User: A loop tyrosine, with a leucine and a glycine just after it, stands out at this site on a flavodoxin-like domain-containing protein from Bacteroidia. The binder is a nanobody.

Target sequence: MGEITSKTAIIFATNYGTTEKVAEYLAENIVRSKPSIFNVKDVSEIDLSKFDTVILGGSVYLGDIQKEMSDFCAKYTKELLEKKLGLFLCGIEPEMVRQDEELKMAYPKALYNHAQATAFVGGEIHMELLNPSQKFITQTLLGIKTSSSFLQYDLIDIFICQMELNDSKCNICD

Starting nanobody: QVQLVESGGGLVQAEGSLRLSCLVSGDVLSVAVVGWYRQAPGKQREFVARILLDGSTEYADSVRGRFTISKDNSKKTLYLQMGSLQPEDTAVYYCRLDTFRSYWGQGTQVTVSS

Modelled complex:
């Protein structure tokens, strides 16, 4: 009964559009009901009672996760602890230990421990969106000369499986 | 190769002052978001202060007015001037640099005695 009327909210914060791209991919790949997608900057108040499942996502390209996402988590901690919760993070950190540290730092400890699934899903560099200093860093220091995607769609699919939102994603390995 | 080396930590009495330094290898200090974080025993690492790309600064509420972040690009050094120190400021302090990836120093211990 509840599974047909189950409702998912995907709430994201983005600087360069990659986190929104991940949110859209999630929405396209969650079955039974179409998720509602919210940019955290556009929601001053949200009625979380309408949703039994909540997915949060942000990025860490230039320091901590976006302040708007941190503020949202702080404001709605009690409500989020009553939901089936998923947490994802975008970034280009290549080392798994560092990825795990960034993910744990991005969200309040209570929400991280409560979450049914957490994932560091990679990120993107969009050269056309960078200012001159950022282009200098990416081209000369990081060795990234053209727009590049490091998104790990297999990790996003595993996250969907772990959230129990599409069983077909649970058979990613042969 | 970006490496960060903190120094200047130590034991200080309450209401005292310390100046932390972070030497940044590579030629990246002028083009990165740079900052200080700290971690007290049994707690999560938390934000202290940062300098944004436009030169503006941000501080955690708990340190605003007491701590000053600055940098000297010619010396490749990031600084944290800590004043009016309290026992609650006791932590390992970490230098952080963000250039689409995060780089961390090893940390330097600050201990504030009552």
């Amino acid at each position: 009964m509840g599974e047909i009327t189950s409702k998912t909210a995907i709430i994201f914060a983005t600087n360069y559009g990659t986190t929104e791209k991940v949110a859209e991919y999630l929405a396209e790949n969650i079955v039974r009901s179409k998720p509602s997608i919210f940019n955290v900057k556009d929601v001053s108040e949200i009625d979380l009672s309408k949703f039994d499942t909540v997915i949060l996502g942000g990025s860490v390209y230039l320091g901590d996760i976006q302040k708007e996402m941190s503020d949202f988590c702080a404001k709605y901690t009690k409500e989020l602890l009553e939901k089936k919760l998923g947490l994802f993070l975008c970034g280009i950190e290549p080392e798994m230990v560092r990825q795990d540290e960034e993910l744990k730092m991005a969200y309040p400890k209570a929400l991280y421990n409560h979450a049914q699934a957490t994932a560091f899903v990679g990120g993107e560099i969009h050269m056309e969106l960078l200012n001159p200093s950022q282009k200098f860093i990416t081209q000369t220091l990081l060795g990234i000369k053209t727009s590049s995607s490091f998104l790990q769609y297999d990790l996003i699919d595993i996250f969907i499986c772990q959230m129990e939102l599409n069983d077909s994603k649970c058979n990613i390995c042969d | 190769q970006v490496q960060l080396v903190e120094s200047g930590g130590g034991l200080v009495q309450a209401e005292g002052s310390l100046r932390l330094s972070c030497l940044v290898s590579g030629d990246v200090l002028s083009v990165a978001v740079v900052g200080w974080y700290r971690q007290a025993p049994g707690k999560q690492r938390e934000f202290v202060a940062r300098i944004l790309l436009d030169g503006s600064t941000e501080y955690a509420d708990s340190v605003r007015g007491r701590f000053t972040i600055s940098k000297d690009n010619s010396k490749k050094t990031l600084y944290l001037q800590m004043g009016s120190l309290q026992p609650e400021d006791t932590a390992v302090y970490y230098c952080r640099l963000d250039t689409f990836r995060s780089y961390w120093g090893q940390g330097t211990q600050v201990t504030v005695s009552s």

How should I read the comparisons?

Advisor: Every structure and binding outcome here is computed by a structure prediction model, and none is measured in an experiment. Each step applies one or more swaps to the running best and is compared with it. Residues are numbered sequentially along each chain, without an antibody numbering scheme.

User: The starting design has no reliable pose, so T99 in its CDR3 loop has no contacts to describe. What does T99F do?

Advisor: Predicted binding is improved, and this becomes the running best. F99 rests against Q134, I137 and T138 on a target helix. The ring probably covers a patch that threonine is too small to fill, helping the nanobody settle.

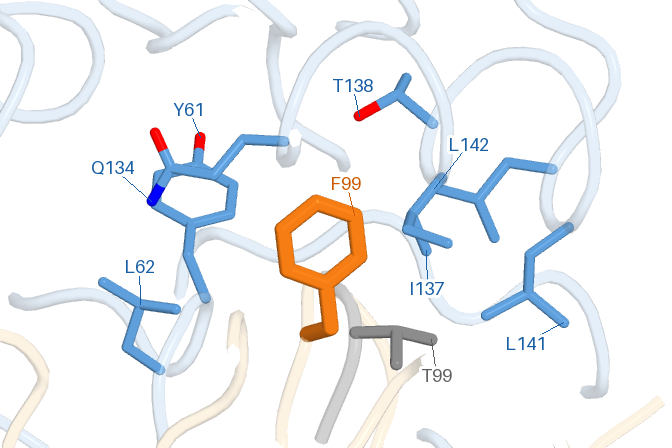
T99F, with the old side chain gray, the new one orange, and target residues including Q134, I137 and T138 blue. Here and below, any dashes link polar atoms that lie close in one sampled model; only those that persist from model to model count as bonds in the text.

User: What about L53V/F99R? L53 in CDR2 touches target L62, and F99 lies on that helix.

Advisor: Predicted binding is sharply reduced, and the model no longer places the nanobody with confidence. A charged arginine may suit the patch around target I137 poorly, but the shorter side chain at binder position 53 could also be responsible. Neither swap is kept.

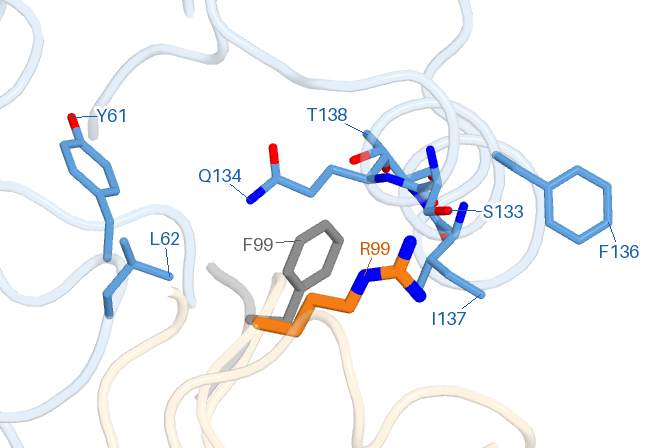
F99R laid onto the earlier design's pose, near target Q134, I137 and T138.

User: Binder F100 sits among target Y61, I92, I125, L130 and L142, with a backbone-to-backbone hydrogen bond to Y61. Its neighbor R101 touches target I92, P94 and L142. How does F100W/R101I fare?

Advisor: The pair improves predicted binding, and both swaps carry forward. W100 keeps the phenylalanine's contacts, reaches target Y16 and hydrogen-bonds to target T138. I101 lies against target I92 and E93. Tryptophan plausibly fills this hydrophobic pocket more fully while offering a ring NH, though the step cannot divide the credit between the swaps.

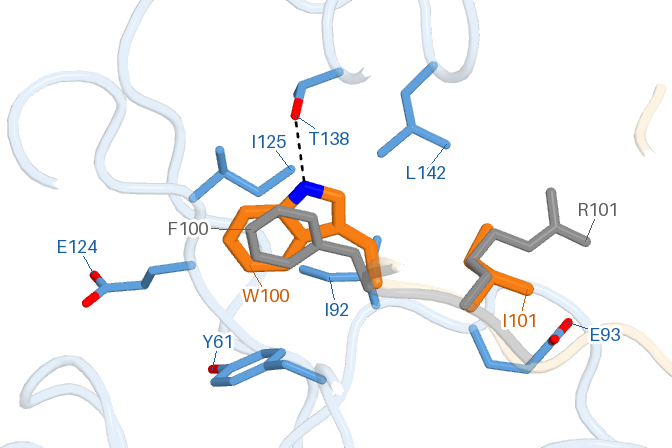
F100W/R101I among target Y61, I92, E93, I125, T138 and L142.

User: In CDR1, V33 touches target L62. What happens with V33F?

Advisor: Predicted binding is reduced, so valine stays. F33 meets target L62 and G63, while binder F99 gains target L62 and binder I101 gains target P94. These added contacts don't explain the decline, although a bulky ring may fit awkwardly against the target loop.

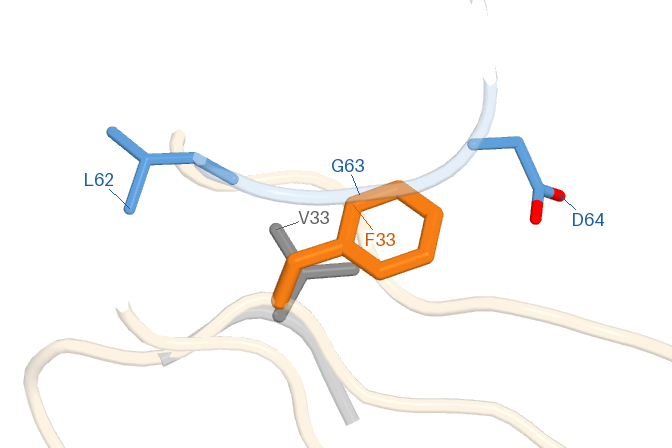
V33F beside target L62, G63 and D64.

User: And I101L/S102R? Binder I101 contacts target I92 and E93, while binder S102 only grazes the target's E102.

Advisor: There is a large reduction in predicted binding, and the pair is dropped. No dependable pose remains to show why. Arginine near a glutamate looks attractive, but its bulk, or leucine's different branching, might upset the fit of CDR3.

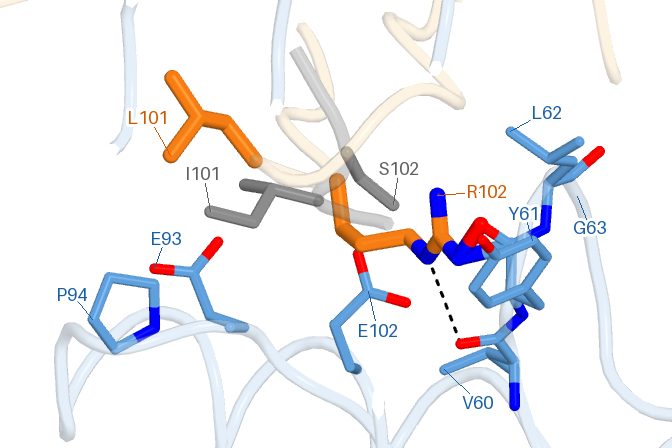
I101L/S102R with target residues including E93, P94 and E102.

User: V31 in CDR1 rests on target S133, Q134 and I137. What does the extra carbon of V31I do?

Advisor: It reduces predicted binding, and the running best stands. I31 still touches target S133 and I137 but loses Q134, which suggests that the smaller valine sits more snugly on this part of the helix.

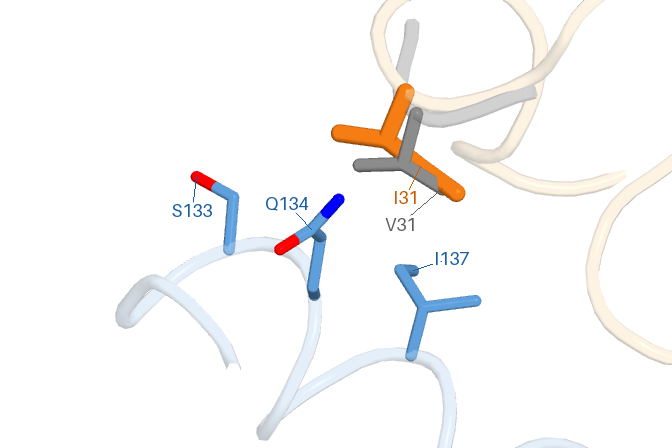
V31I next to target S133, Q134 and I137.

User: R50L/L53D changes CDR2, where R50 forms a salt bridge with target D64 and L53 leans on target L62. What is the result?

Advisor: Predicted binding is reduced, and both swaps are set aside. L50 has no lasting target contact, and D53 merely brushes target Q134. Binder F99 gains target L62, but W100 loses target Y16 and its backbone bond to target Y61. Giving up both a charge pair and a hydrophobic contact is the likely cost, in unknown shares.

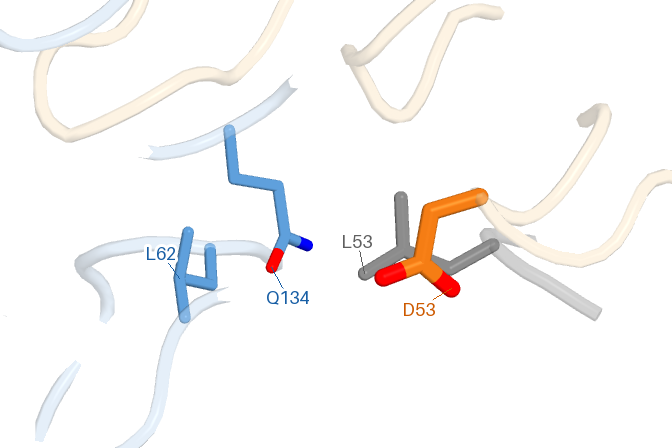
L53D near target L62 and Q134.

User: Suppose the swaps are V33F/S102D, with binder V33 on target L62 and binder S102 scarcely reaching target E102.

Advisor: Then predicted binding is greatly reduced, and neither is retained. F33 touches target L62, G63 and D64. Binder D102 makes a backbone hydrogen bond to target R98 but brings its negative charge close to target E102. Other CDR3 contacts shift too, with W100 losing target Y16. Since V33F alone costs less, the aspartate seems to add harm, probably through repulsion.

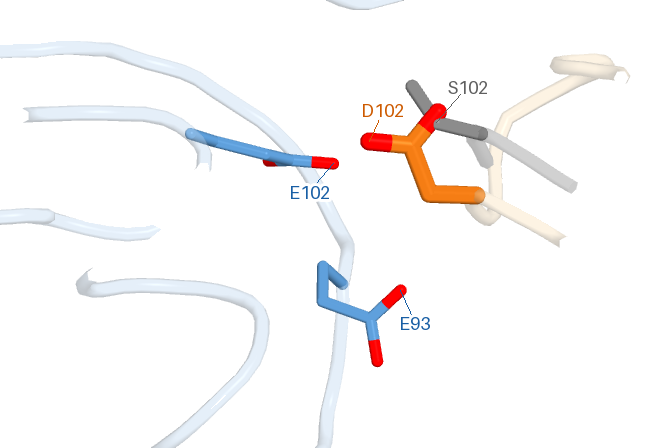
Binder S102D near target E93 and E102.

User: Binder F99 covers target Q134, I137 and T138. How does F99W compare?

Advisor: This swap reduces predicted binding steeply, so phenylalanine remains. The variant has no trustworthy pose to inspect. One possibility is that the double ring is too large for this spot beside binder W100.

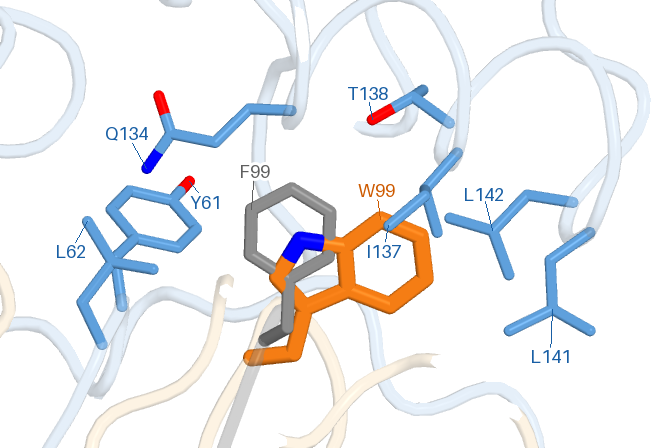
F99W with target Y61, L62, Q134, I137 and T138.

User: What comes of L29I/D98S? L29 in CDR1 has no stable contact with the target, and D98 in CDR3 touches target L62 and G63.

Advisor: Predicted binding is improved, and both swaps enter the running best. I29 also lacks a steady partner. Binder S98 keeps target L62 and hydrogen-bonds to the backbone of target G63, while binder R96 gains a salt bridge with target E102. Removing a negative charge near the target's acidic D64 and E102 may help, but an indirect effect of I29 cannot be excluded.

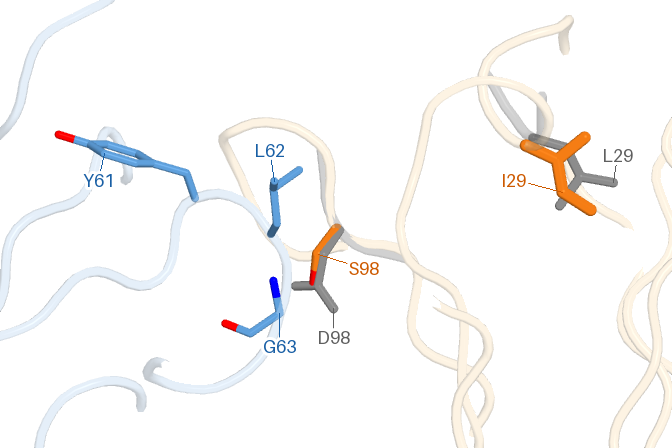
L29I/D98S with target Y61, L62 and G63.

User: Binder S102 now hydrogen-bonds to target E102 and has a backbone bond to target R98. F99 still sits on target Q134, I137 and T138. What about F99L/S102T?

Advisor: Predicted binding is strongly reduced, and the pair is discarded. L99 touches only target I137, and T102 keeps the bond to target E102 without the one to R98. Binder V31 also loses target Q134. Thinner coverage of the helix is a plausible cause, as is the missing backbone bond.

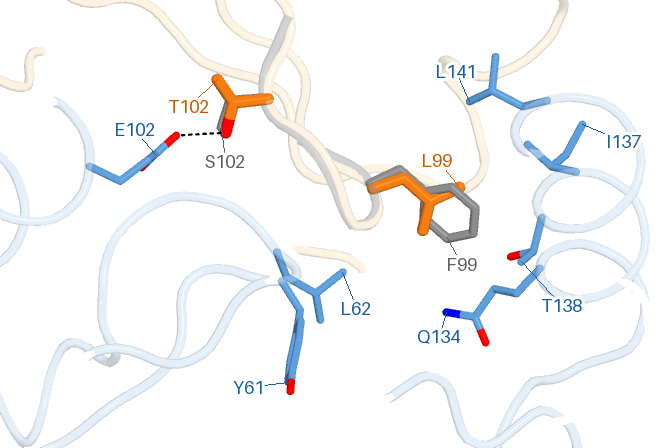
F99L/S102T with target E102, Q134, I137 and T138.

User: Take V31I/Y103A. Binder V31 meets target S133, Q134 and I137, and Y103 in CDR3 rests on target L141.

Advisor: Together they reduce predicted binding by a wide margin and are not kept. I31 trades target Q134 for F136, and A103 makes no steady contact. Despite some new contacts elsewhere, binder R96 loses its bridge to target E102, S98 its bond to target G63, and F99 its contact with target T138. V31I alone costs less, albeit in an earlier design, so the tyrosine may help support CDR3.

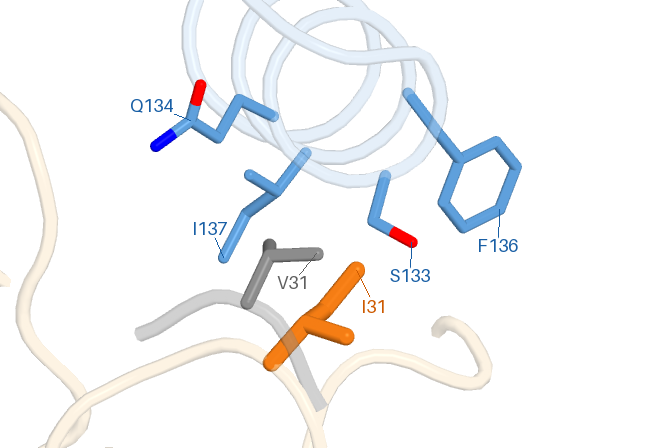
V31I against target S133, Q134, F136 and I137.

User: Starting from those same contacts, what does V31R/Y103K give?

Advisor: Reduced predicted binding, which leaves the running best in place. R31 hydrogen-bonds to target S133 and touches F136 and I137, while K103 keeps target L141. Binder F99 gains a backbone bond to target L62, but binder Y37 loses its hydrogen bond to target D64, and R96 loses its bridges to target D64 and E102. Those polar losses may outweigh the gains.

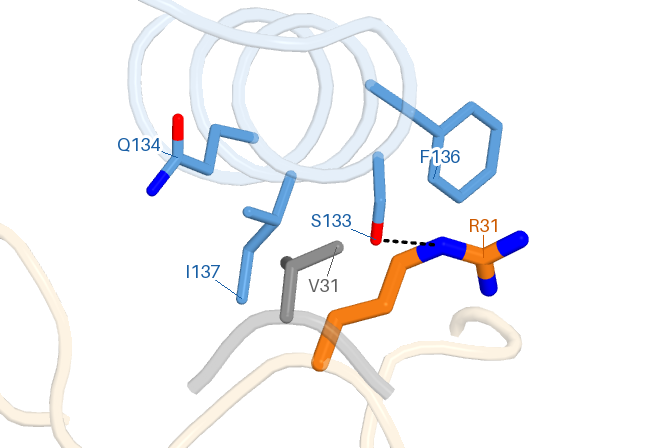
V31R alongside target S133, Q134, F136 and I137.

User: Binder R96 touches target G63 as well as bridging to D64 and E102, and F99 lies on target Q134, I137 and T138. How does R96Y/F99H turn out?

Advisor: Predicted binding is heavily reduced, so neither swap carries forward. Y96 finds no consistent partner. H99 keeps target I137 but otherwise engages target Y61 and L62, with hydrogen bonds to both. Binder V31 loses target S133 and Q134, and Y37 loses its bond to target D64. The pair probably loosens the hold on both the acidic patch and the helix.

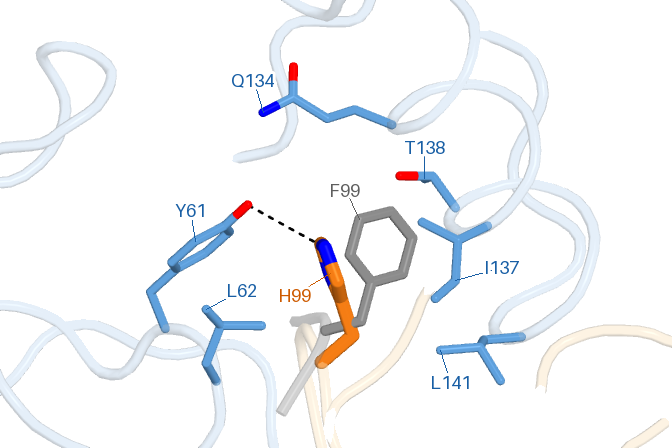
F99H among target Y61, L62, Q134, I137 and T138.

User: What does F99W do with I29 and S98 present? The phenylalanine's partners are still target Q134, I137 and T138.

Advisor: Again predicted binding is greatly reduced, and F99 stays. This time there is a pose: W99 touches target Y61, L62, Q134, I137 and L141, with hydrogen bonds to T138 and the L62 backbone. However, binder V28 loses target I137, and V31 loses target S133 and Q134. The larger ring may win its contacts by displacing CDR1.

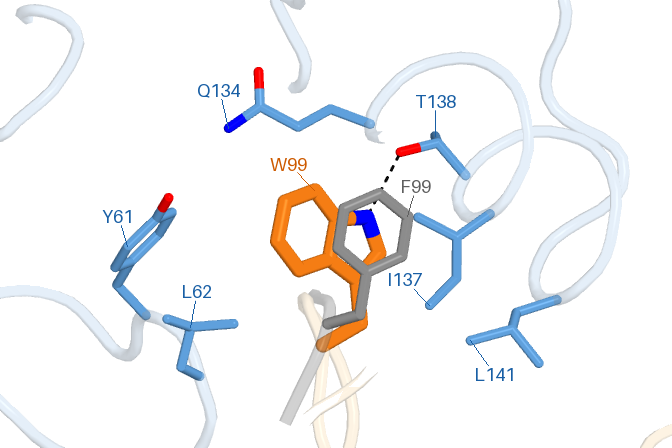
F99W amid target Y61, L62, Q134, I137, T138 and L141.

User: And W100F/S102V? Binder W100 fills the pocket by target Y61, reaching Y16 and bonding to T138, while binder S102 bonds to target R98 and E102.

Advisor: This step reduces predicted binding and is not adopted. F100 keeps most of the pocket and adds target L62, but lacks the Y16 contact and the T138 bond. V102 touches target E102 with neither of serine's bonds, and binder Y103 loses target L141. Lost hydrogen bonds at either swapped position could account for the result.

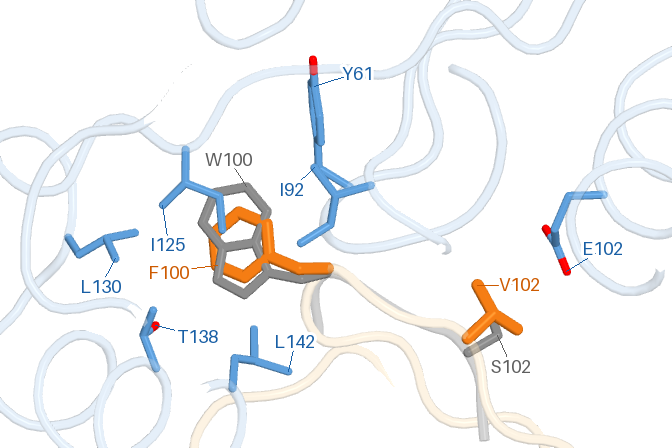
W100F/S102V with target Y61, I92, E102, I125 and T138.

User: Which design is best overall?

Advisor: The one carrying L29I/D98S/T99F/F100W/R101I. Its predicted binding is greatly improved over the start, and its modelled interface is moderately confident.

Final nanobody: QVQLVESGGGLVQAEGSLRLSCLVSGDVISVAVVGWYRQAPGKQREFVARILLDGSTEYADSVRGRFTISKDNSKKTLYLQMGSLQPEDTAVYYCRLSFWISYWGQGTQVTVSS

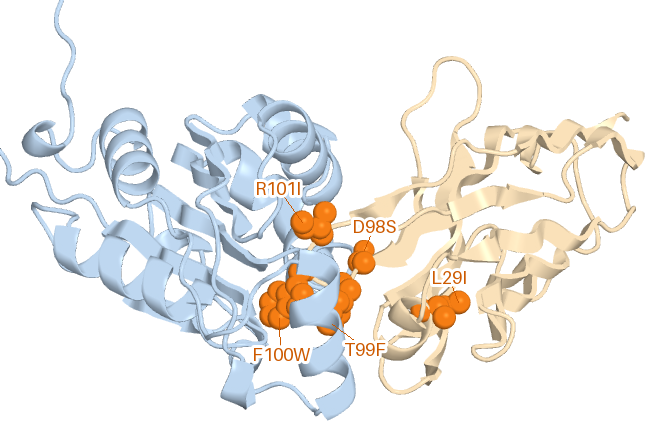
The whole final complex, with the target pale blue, the binder pale orange and side chains that differ from the start as orange spheres.

User: What does this target want from a binder?

Advisor: The predictions favor an interface carried by CDR3. Binder position 99 prefers phenylalanine against the target helix at Q134, I137 and T138. Tryptophan at 100, introduced together with isoleucine at 101, suits the hydrophobic pocket around target Y61 and I92.

Around this core, they favor binder arginines at 50 and 96 facing the target's acidic D64 and, for R96, E102, along with small hydrogen-bonding serines at 98 and 102. Binder L53 covers target L62, and Y103 covers target L141. These preferences come from paired swaps and are less certain individually.

They disfavor enlarging the binder's valines at 31 and 33, putting tryptophan at 99, placing a negative charge beside target E102, and accepting extra contacts at the expense of existing salt bridges or the fit of CDR1 on the helix.